# Substitutions in a minibinder against Chlamydia pneumoniae dephospho-CoA kinase

The starting design was a helical minibinder of 86 residues, set against a mostly helical patch of dephospho-CoA kinase from Chlamydia pneumoniae. All structures described here were computed, and the binding outcomes were predicted from those models rather than measured.

Target sequence: MLKLLKVSITGDLSSGKTEACQVFQELGAYVVSADEISHSFLIPHTRIGRRVIDLLGSDVVVDGAFDAQAIAAKVFYNSVLLQGLEAILHPEVCRIIEEQYHQSIQDGNYPLFVAEVPLLYEIHYAKWFDSVILVMANEDIRRERFMKKTGRSSEDFDQRCSRFLNVEEKLAQADVVVENNGTKKELHQKIEEYFYALKGAL

Starting design: MTKEEILEQLEIFGPNYAYSLEQTLVKLFGVSEENKQKIDEAGLKAEDGWDESFLILDALLEVVDEETKKIVEEIKKKVEELKAKQ

In silico complex, binder last:
């Protein structure tokens, strides 16, 4: 196949993006995650790592590794620092996603390329994909999921969510909206239907 | 990755593309591990992202063949153009 469809999965905190990606992977898609990619290359003694330390301070490094919680705390209330961090990381995340896409084509065995990109619209990367799936859930449901999974407070959830774009803006740009207010089985069925609809359109 | 795609990435990311540019080019040109280290060390000396791009491209020019130098010089010219526009 000369071209493989590129699908991104995005959504707000605790909407179920990762679960949706797992369903695609079980169905045979080539799945990558922007957060996993960032984690893999964000190392203190590298050129990118040094730029992050210069921006955020050395206290984001604990026991020789970047501490995700410390980084999040630094950028949470500071849009200038968040934008600076995104500018440092985004080119390499995109490079690796695109490299992984070309690898999936060379392998020749995948029905679909899927990338989990939580900040897809915030970093203006949606245009590279053929289709964007927005995974949505009610704020109260997302809050309950976040608090149960992490043990963190309701206020922590509010703080983490305040930096995301308005949901109405995301709805206007998404190609597919998947509501995930119910069970994992319901989410699985919705993703499976979309997957087979894409295969049928090929 | 093609030369045209690299030039587009430079246009989008500007000085923040320097590290990713290096990673793209060392893979594309099949640069030895020893020479990859020399290029990385050159980039560490940079004062900013534009300087980083020039330093890694100049280091590449020292280790690639004459045919590849032409491609690197075109990329360097694009970086010069983009810096001059800001």
């Amino acid at each position: 196949m000369l071209k493989l469809l590129k699908v991104s999965i995005t959504g707000d905190l605790s909407s179920g993006k990762t679960e949706a990606c797992q369903v695609f992977q079980e169905l045979g898609a080539y799945v990558v995650s922007a957060d996993e990619i960032s984690h893999s290359f964000l190392i203190p003694h590298t050129r990118i790592g040094r730029r992050v330390i210069d921006l955020l301070g050395s206290d984001v490094v604990v026991d020789g590794a970047f501490d995700a919680q410390a980084i999040a705390a630094k950028v949470f209330y500071n849009s200038v620092l968040l934008q600076g961090l995104e500018a440092i990381l985004h080119p390499e995340v995109c490079r690796i996603i695109e490299e992984q896409y070309h690898q999936s084509i060379q392998d020749g065995n995948y029905p679909l390329f899927v990338a989990e990109v939580p900040l897809l619209y915030e970093i203006h990367y949606a245009k590279w994909f053929d289709s964007v799936i927005l995974v949505m859930a009610n704020e109260d449901i997302r809050r309950e999921r976040f608090m149960k999974k992490t043990g963190r407070s309701s206020e922590d959830f509010d703080q983490r969510c305040s930096r995301f774009l308005n949901v109405e803006e995301k709805l206007a740009q998404a190609d597919v909206v998947v509501e995930n207010n119910g069970t994992k089985k319901e989410l699985h069925q919705k993703i499976e239907e979309y997957f087979y609809a894409l295969k049928g359109a090929l | 990755m093609t030369k045209e795609e690299i030039l587009e990435q430079l246009e989008i990311f500007g000085p923040n593309y320097a590290y990713s540019l290096e990673q793209t080019l060392v893979k594309l040109f099949g640069v030895s591990e020893e020479n990859k280290q020399k290029i990385d060390e050159a980039g560490l000396k940079a004062e900013d992202g534009w300087d980083e791009s020039f330093l890694i491209l100049d280091a590449l020019l020292e280790v690639v063949d004459e045919e590849t130098k032409k491609i690197v010089e075109e990329i360097k010219k694009k970086v010069e153009e983009l810096k001059a526009k800001q």

Binder helix 2 supplied most of the interface. Its N16 hydrogen-bonded to target R51, Y19 lay against target R47, I48 and E92, and S20 hydrogen-bonded to target E92. Further along, binder Q23 rested on target R95 and binder K27 paired with target E99. Target R47 formed salt bridges with binder E22, D40 and E52, from helices 2, 3 and 4, while binder F13 and L44 added nonpolar contacts. Each variant carried one substitution in the binder and was compared with the working design, the best obtained up to that point.

## Contacts from binder helices 1, 2 and 3

F13W replaced a phenylalanine in helix 1 that lay against target H90 and P91. Predicted binding strength was higher than for the starting design, and the variant became the working design. The tryptophan touched the same residues, and elsewhere binder E52 gained a salt bridge to target R51. The larger ring may have covered the histidine and proline more fully, although the contacts did not establish the cause.

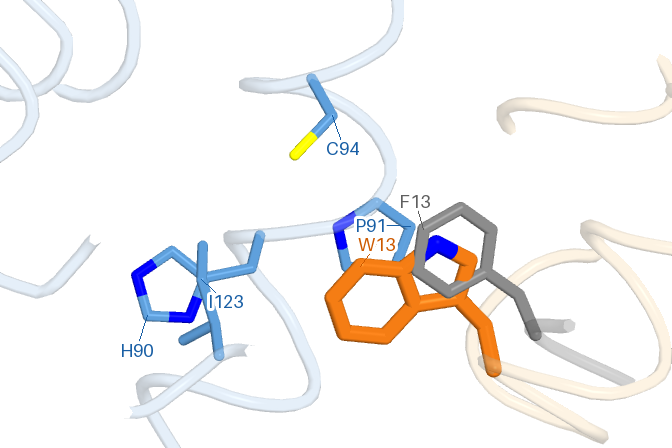
The F13W substitution beside target H90, P91, C94 and I123, with the old side chain in gray, the new one in orange and target residues in blue. Here and below, any dashes link polar atoms that lie close in one sampled model; the discussion ignores those that don't recur across predictions.

Q23W altered the helix 2 glutamine that rested on target R95. Were it adopted, the target would be expected to be held far more weakly, so Q23 stayed. The variant could not be placed on the target with confidence, leaving no contacts to interpret. A rigid indole may have been too bulky for a space that accommodated a flexible glutamine.

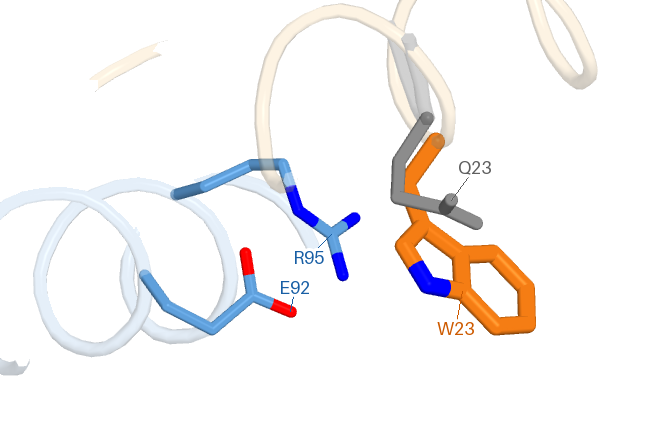
The Q23W substitution with target E92 and R95.

L44Y changed a helix 3 leucine that touched target R47 and R50. The resulting binder was predicted to outperform the working design, and Y44 was carried forward. The tyrosine kept those contacts, reached target T46 and hydrogen-bonded to the backbone of target H45 in the adjoining loop. Its own backbone bonded to target R50, while the bridge from binder E52 to target R51 disappeared. A flat aromatic ring probably suited the arginine side chains and the loop better than a shorter, branched leucine did.

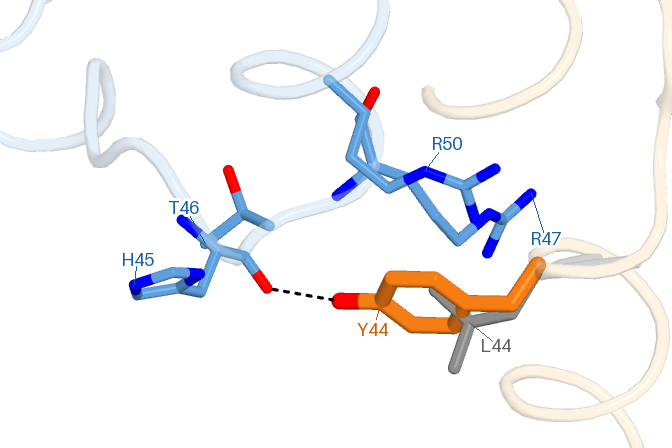
The L44Y substitution with target H45, T46, R47 and R50.

G43A added a methyl group at the neighboring glycine, which only grazed target R47. Computed binding strength was about level with that of the working design, and the glycine was retained. The alanine settled against target R47, but binder Y44 lost contact with target T46, so a small gain may have been offset by a small loss.

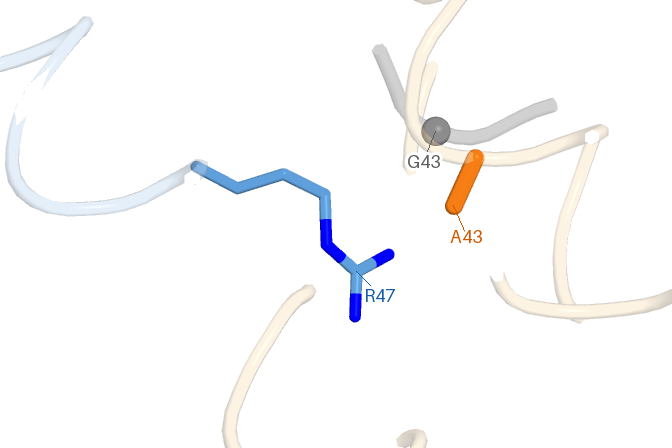
The G43A substitution with target R47.

Q9R replaced a helix 1 glutamine that had no persistent contact with the target. With this substitution the target was predicted to be held more tightly, and R9 joined W13 and Y44 in the working design. The arginine formed a salt bridge with target E98. Binder W13 exchanged its contact with target H90 for one with C94, and the backbone of binder Y44 lost its bond to target R50. The long, positive side chain probably helped by reaching a carboxylate that the binder had left unpaired.

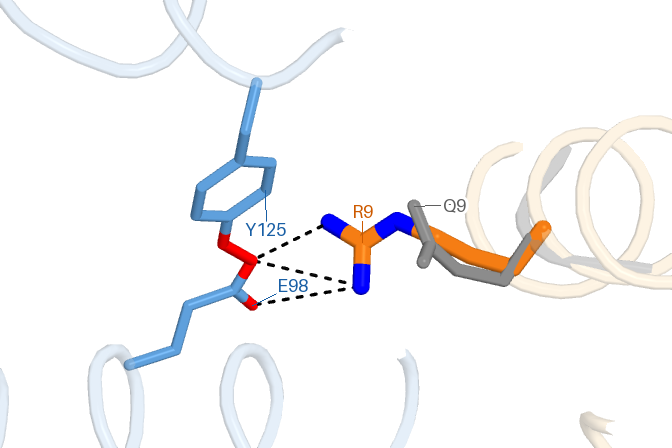
The Q9R substitution with target E98 and Y125.

## Binder helices 1 and 2 facing target R47 and P91

E22R reversed the charge of a helix 2 glutamate that formed a salt bridge with target R47. The variant was predicted to perform far below the working design and was set aside. No reliable bound arrangement emerged. The likely explanation was that an attraction to target R47 had been replaced by repulsion between like charges.

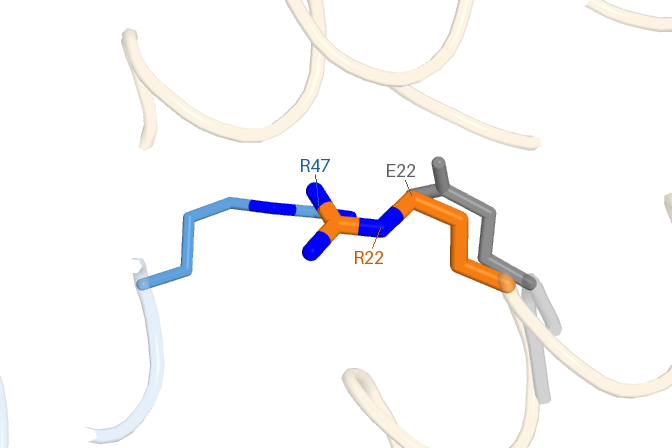
The E22R substitution, overlaid on the working design's pose, with target R47.

S20H enlarged a helix 2 serine that sat against target P91 and R95 and hydrogen-bonded to both the side chain and the backbone of target E92. Binding appeared far weaker in the prediction, and S20 was kept. The histidine preserved these interactions and also pressed against target E92. However, binder Y19 lost contact with target E92, binder Q23 left target R95, and the bridge from binder K27 to target E99 broke. Binder Y44 regained its backbone bond to target R50, and binder E52 lay closer against target R47. The ring had probably wedged helix 2 away from the target, preserving local bonds at the expense of its neighbors' contacts.

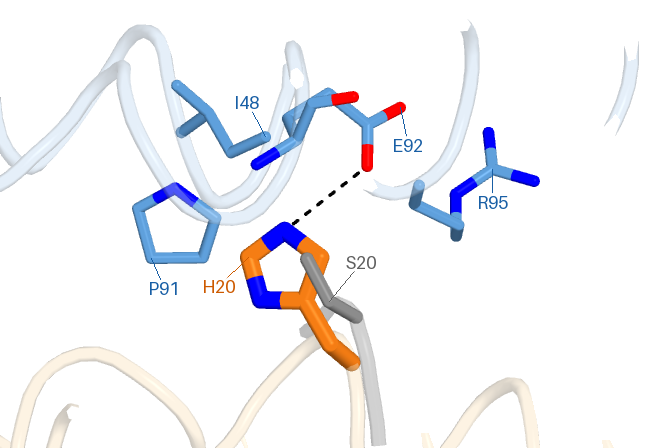
The S20H substitution with target I48, P91, E92 and R95.

W13Y revisited helix 1, where the tryptophan now touched target P91 and C94. If it were adopted, the modelled hold on the target would be about equally tight, and W13 remained. The tyrosine lay on target P91 without reaching C94, and binder E52 gained packing against target R47. An aromatic ring over the proline therefore seemed to matter more than the cysteine contact. Tyrosine and tryptophan both extend further than the original phenylalanine, which might explain their similar behavior.

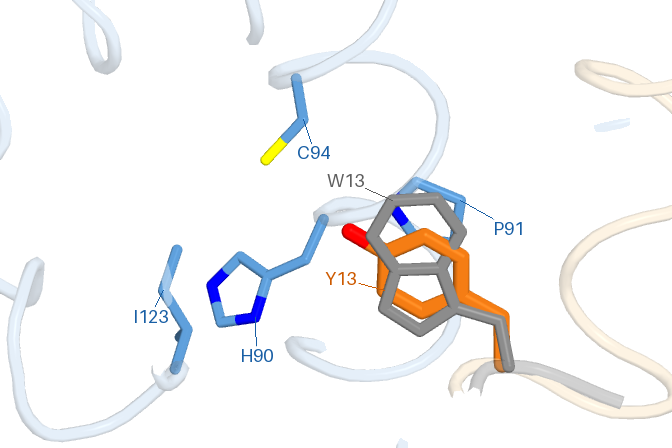
The W13Y substitution with target H90, P91, C94 and I123.

## The surroundings of target R47 and R51

G43Q put a long polar side chain in place of the helix 3 glycine that skimmed target R47. This binder was computed to underperform the working design by a wide margin and was not retained. The glutamine lay against target R47, but binder Y44 lost its contacts with target H45 and T46, and binder K27 separated from target E99. Together with the neutral result for alanine, this suggested room for a methyl group, with a longer side chain shifting the binder on the target.

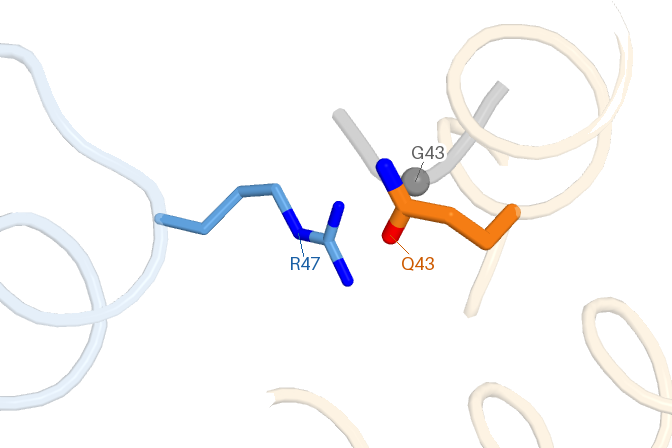
The G43Q substitution with target R47.

E52G removed the helix 4 side chain that formed a salt bridge with target R47. Predicted binding strength fell far below that of the working design, which kept E52. The glycine made no lasting contact with the target. Loss of the charge pair was the simplest explanation, although glycine can also destabilize a helix.

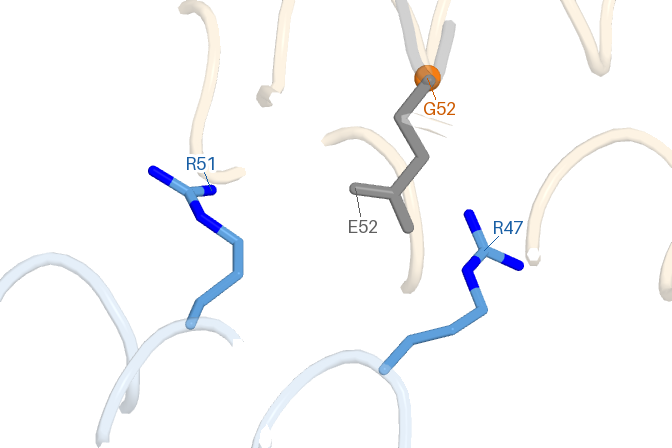
The E52G substitution with target R47 and R51.

I56D introduced a carboxylate in helix 4, at an isoleucine that made only marginal contact with target R47. Adopting it would be expected to loosen the hold on the target greatly, so I56 was left in place. The model gave no dependable placement for this binder. Although another acid near an arginine might look favorable, the isoleucine may have supported the binder's own helical packing, and an aspartate could have crowded the negative charges already there.

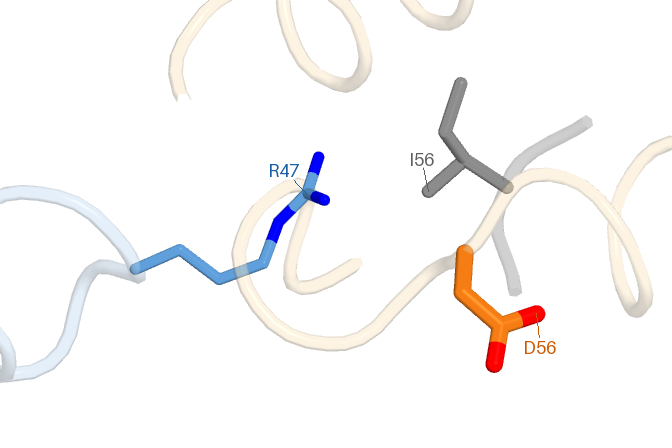
The I56D substitution, overlaid on the working design's pose, with target R47.

N16L exchanged a helix 2 asparagine, which hydrogen-bonded to target R51 and touched target A87, for a nonpolar residue of similar size. In the prediction the variant fell far short of the working design, and it was discarded. The leucine contacted target A87 and I88 but could not make the hydrogen bond, and binder E52 picked up a salt bridge to target R51. The added hydrophobic contact apparently did not compensate for the missing amide.

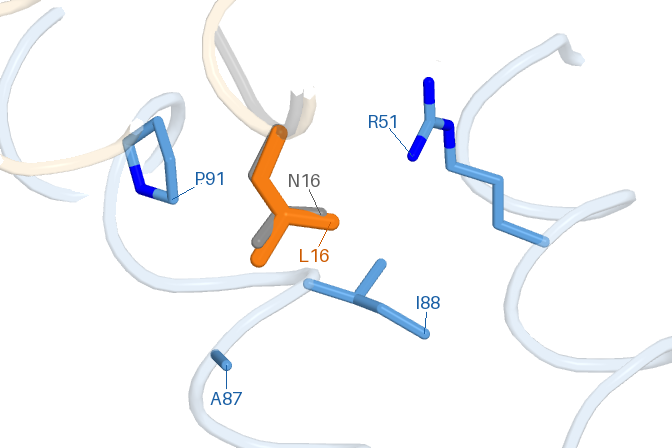
The N16L substitution with target R51, A87, I88 and P91.

E52A shortened the glutamate paired with target R47 to a methyl group. Computed binding strength was far lower than for the working design, and E52 again stayed. The alanine scarcely reached target R47, and binder Y44 lost its contacts with target H45 and T46. Because alanine favors helices, this result pointed to the missing glutamate side chain, more than to glycine's flexibility, as the cost in both variants at this position.

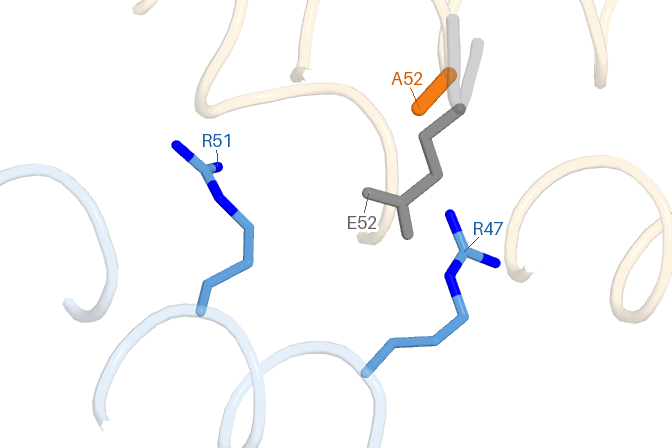
The E52A substitution with target R47 and R51.

N16A truncated the asparagine that bonded to target R51 and lay against target A87. With this change the target was predicted to be held more weakly, so N16 was retained. The alanine only brushed target A87 and P91. Binder Y44 lost its bond to the target H45 backbone, while binder E52 gained packing on target R47. Both replacements of N16 removed the hydrogen bond to target R51, and leucine may have cost more because it also pushed nonpolar bulk toward that charged group.

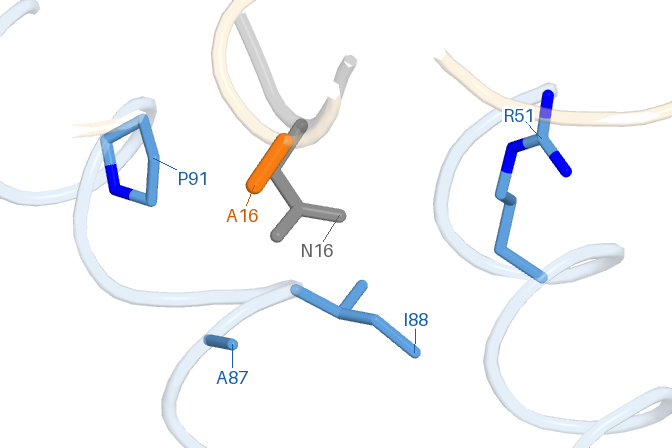
The N16A substitution with target R51, A87, I88 and P91.

## Side chains flanking target R47

Y44F removed the hydroxyl from the tyrosine that bonded to the target H45 backbone and lay against target T46, R47 and R50. The binder was predicted to perform much like the working design, which kept Y44. The phenylalanine retained the packing and lost only the hydrogen bond. The earlier gain over leucine was thus probably due mainly to the aromatic ring.

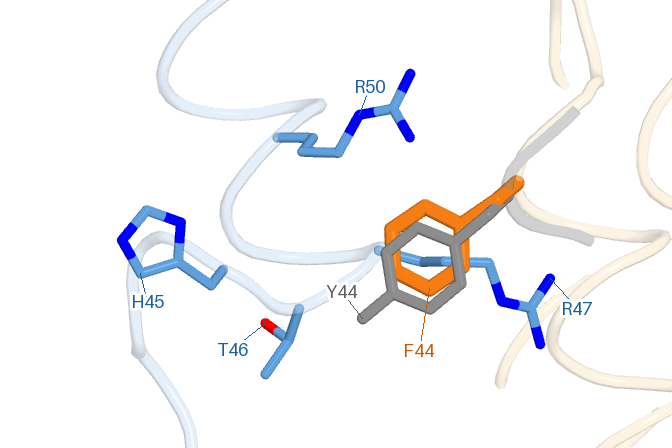
The Y44F substitution with target H45, T46, R47 and R50.

Y19F made the same chemical change in helix 2, where the tyrosine rested on target R47, I48 and E92. Modelled binding strength was about unchanged, and Y19 remained. The phenylalanine touched the same residues, suggesting that the ring supplied the useful surface and the hydroxyl contributed little.

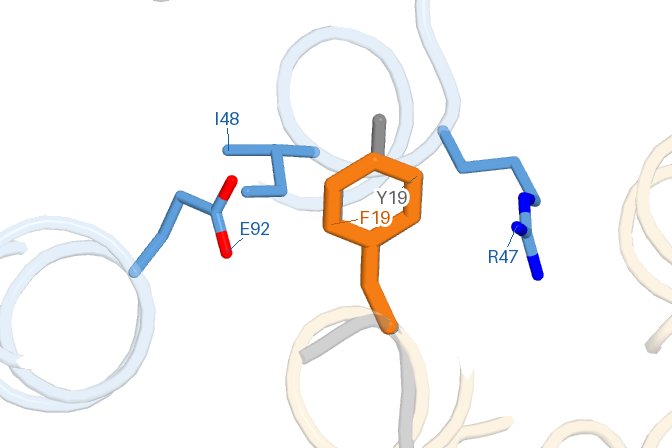
The Y19F substitution with target R47, I48 and E92.

E22M replaced the helix 2 glutamate bridging to target R47 with an uncharged side chain of similar length. Were it adopted, the predicted hold on the target would be far weaker, and E22 was kept. The methionine lay against target R47, as did binder E52, but the salt bridge from position 22 was gone. Since neutralizing and reversing the charge were both very costly, this position appeared to need the negative charge itself.

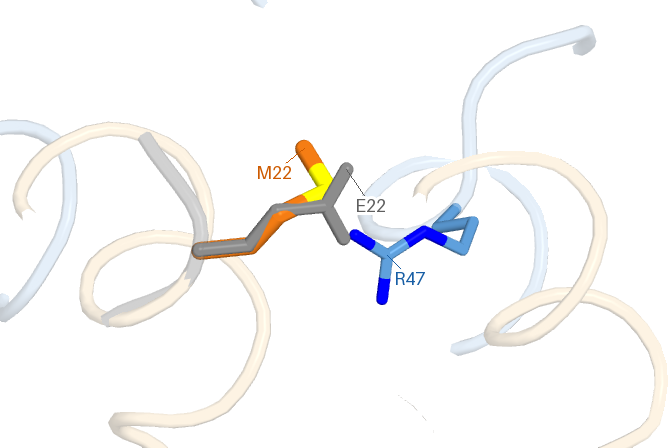
The E22M substitution with target R47.

## What the target favors in a binder

The best design combined Q9R, F13W and L44Y. It was predicted to bind far better than the starting design, and its interface was modelled with confidence.

Final design: MTKEEILERLEIWGPNYAYSLEQTLVKLFGVSEENKQKIDEAGYKAEDGWDESFLILDALLEVVDEETKKIVEEIKKKVEELKAKQ

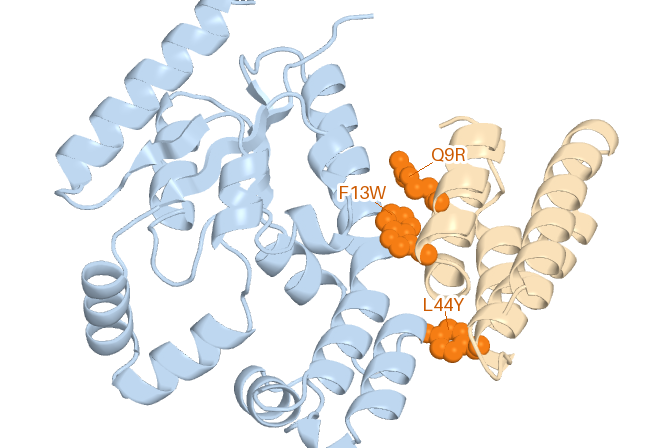
The whole final complex, with the target in pale blue, the binder in pale orange and the side chains that differ from the start as orange spheres.

The predictions favored a binder that surrounded target R47 with acidic and aromatic side chains. Binder E22 and E52 appeared to need their carboxylates, and binder D40 also paired with that arginine but was not varied. Tyrosine and phenylalanine served about equally at binder positions 19 and 44, as did tryptophan and tyrosine at position 13, over target P91. Along helix 2, the models preferred asparagine at position 16 to bond with target R51 and a small serine at position 20 to bond with target E92. At the acidic end of the site, they favored arginine at binder position 9 opposite target E98, alongside the untested pairing of binder K27 with target E99.

The predictions disfavored added bulk at binder positions 20 and 23, a long side chain at position 43, nonpolar replacements for N16, loss of the acid at position 22 or 52, and aspartate in place of I56. New contacts were not sufficient for a predicted gain, particularly when they displaced neighboring interactions or replaced a salt bridge or the hydrogen bond to target R51.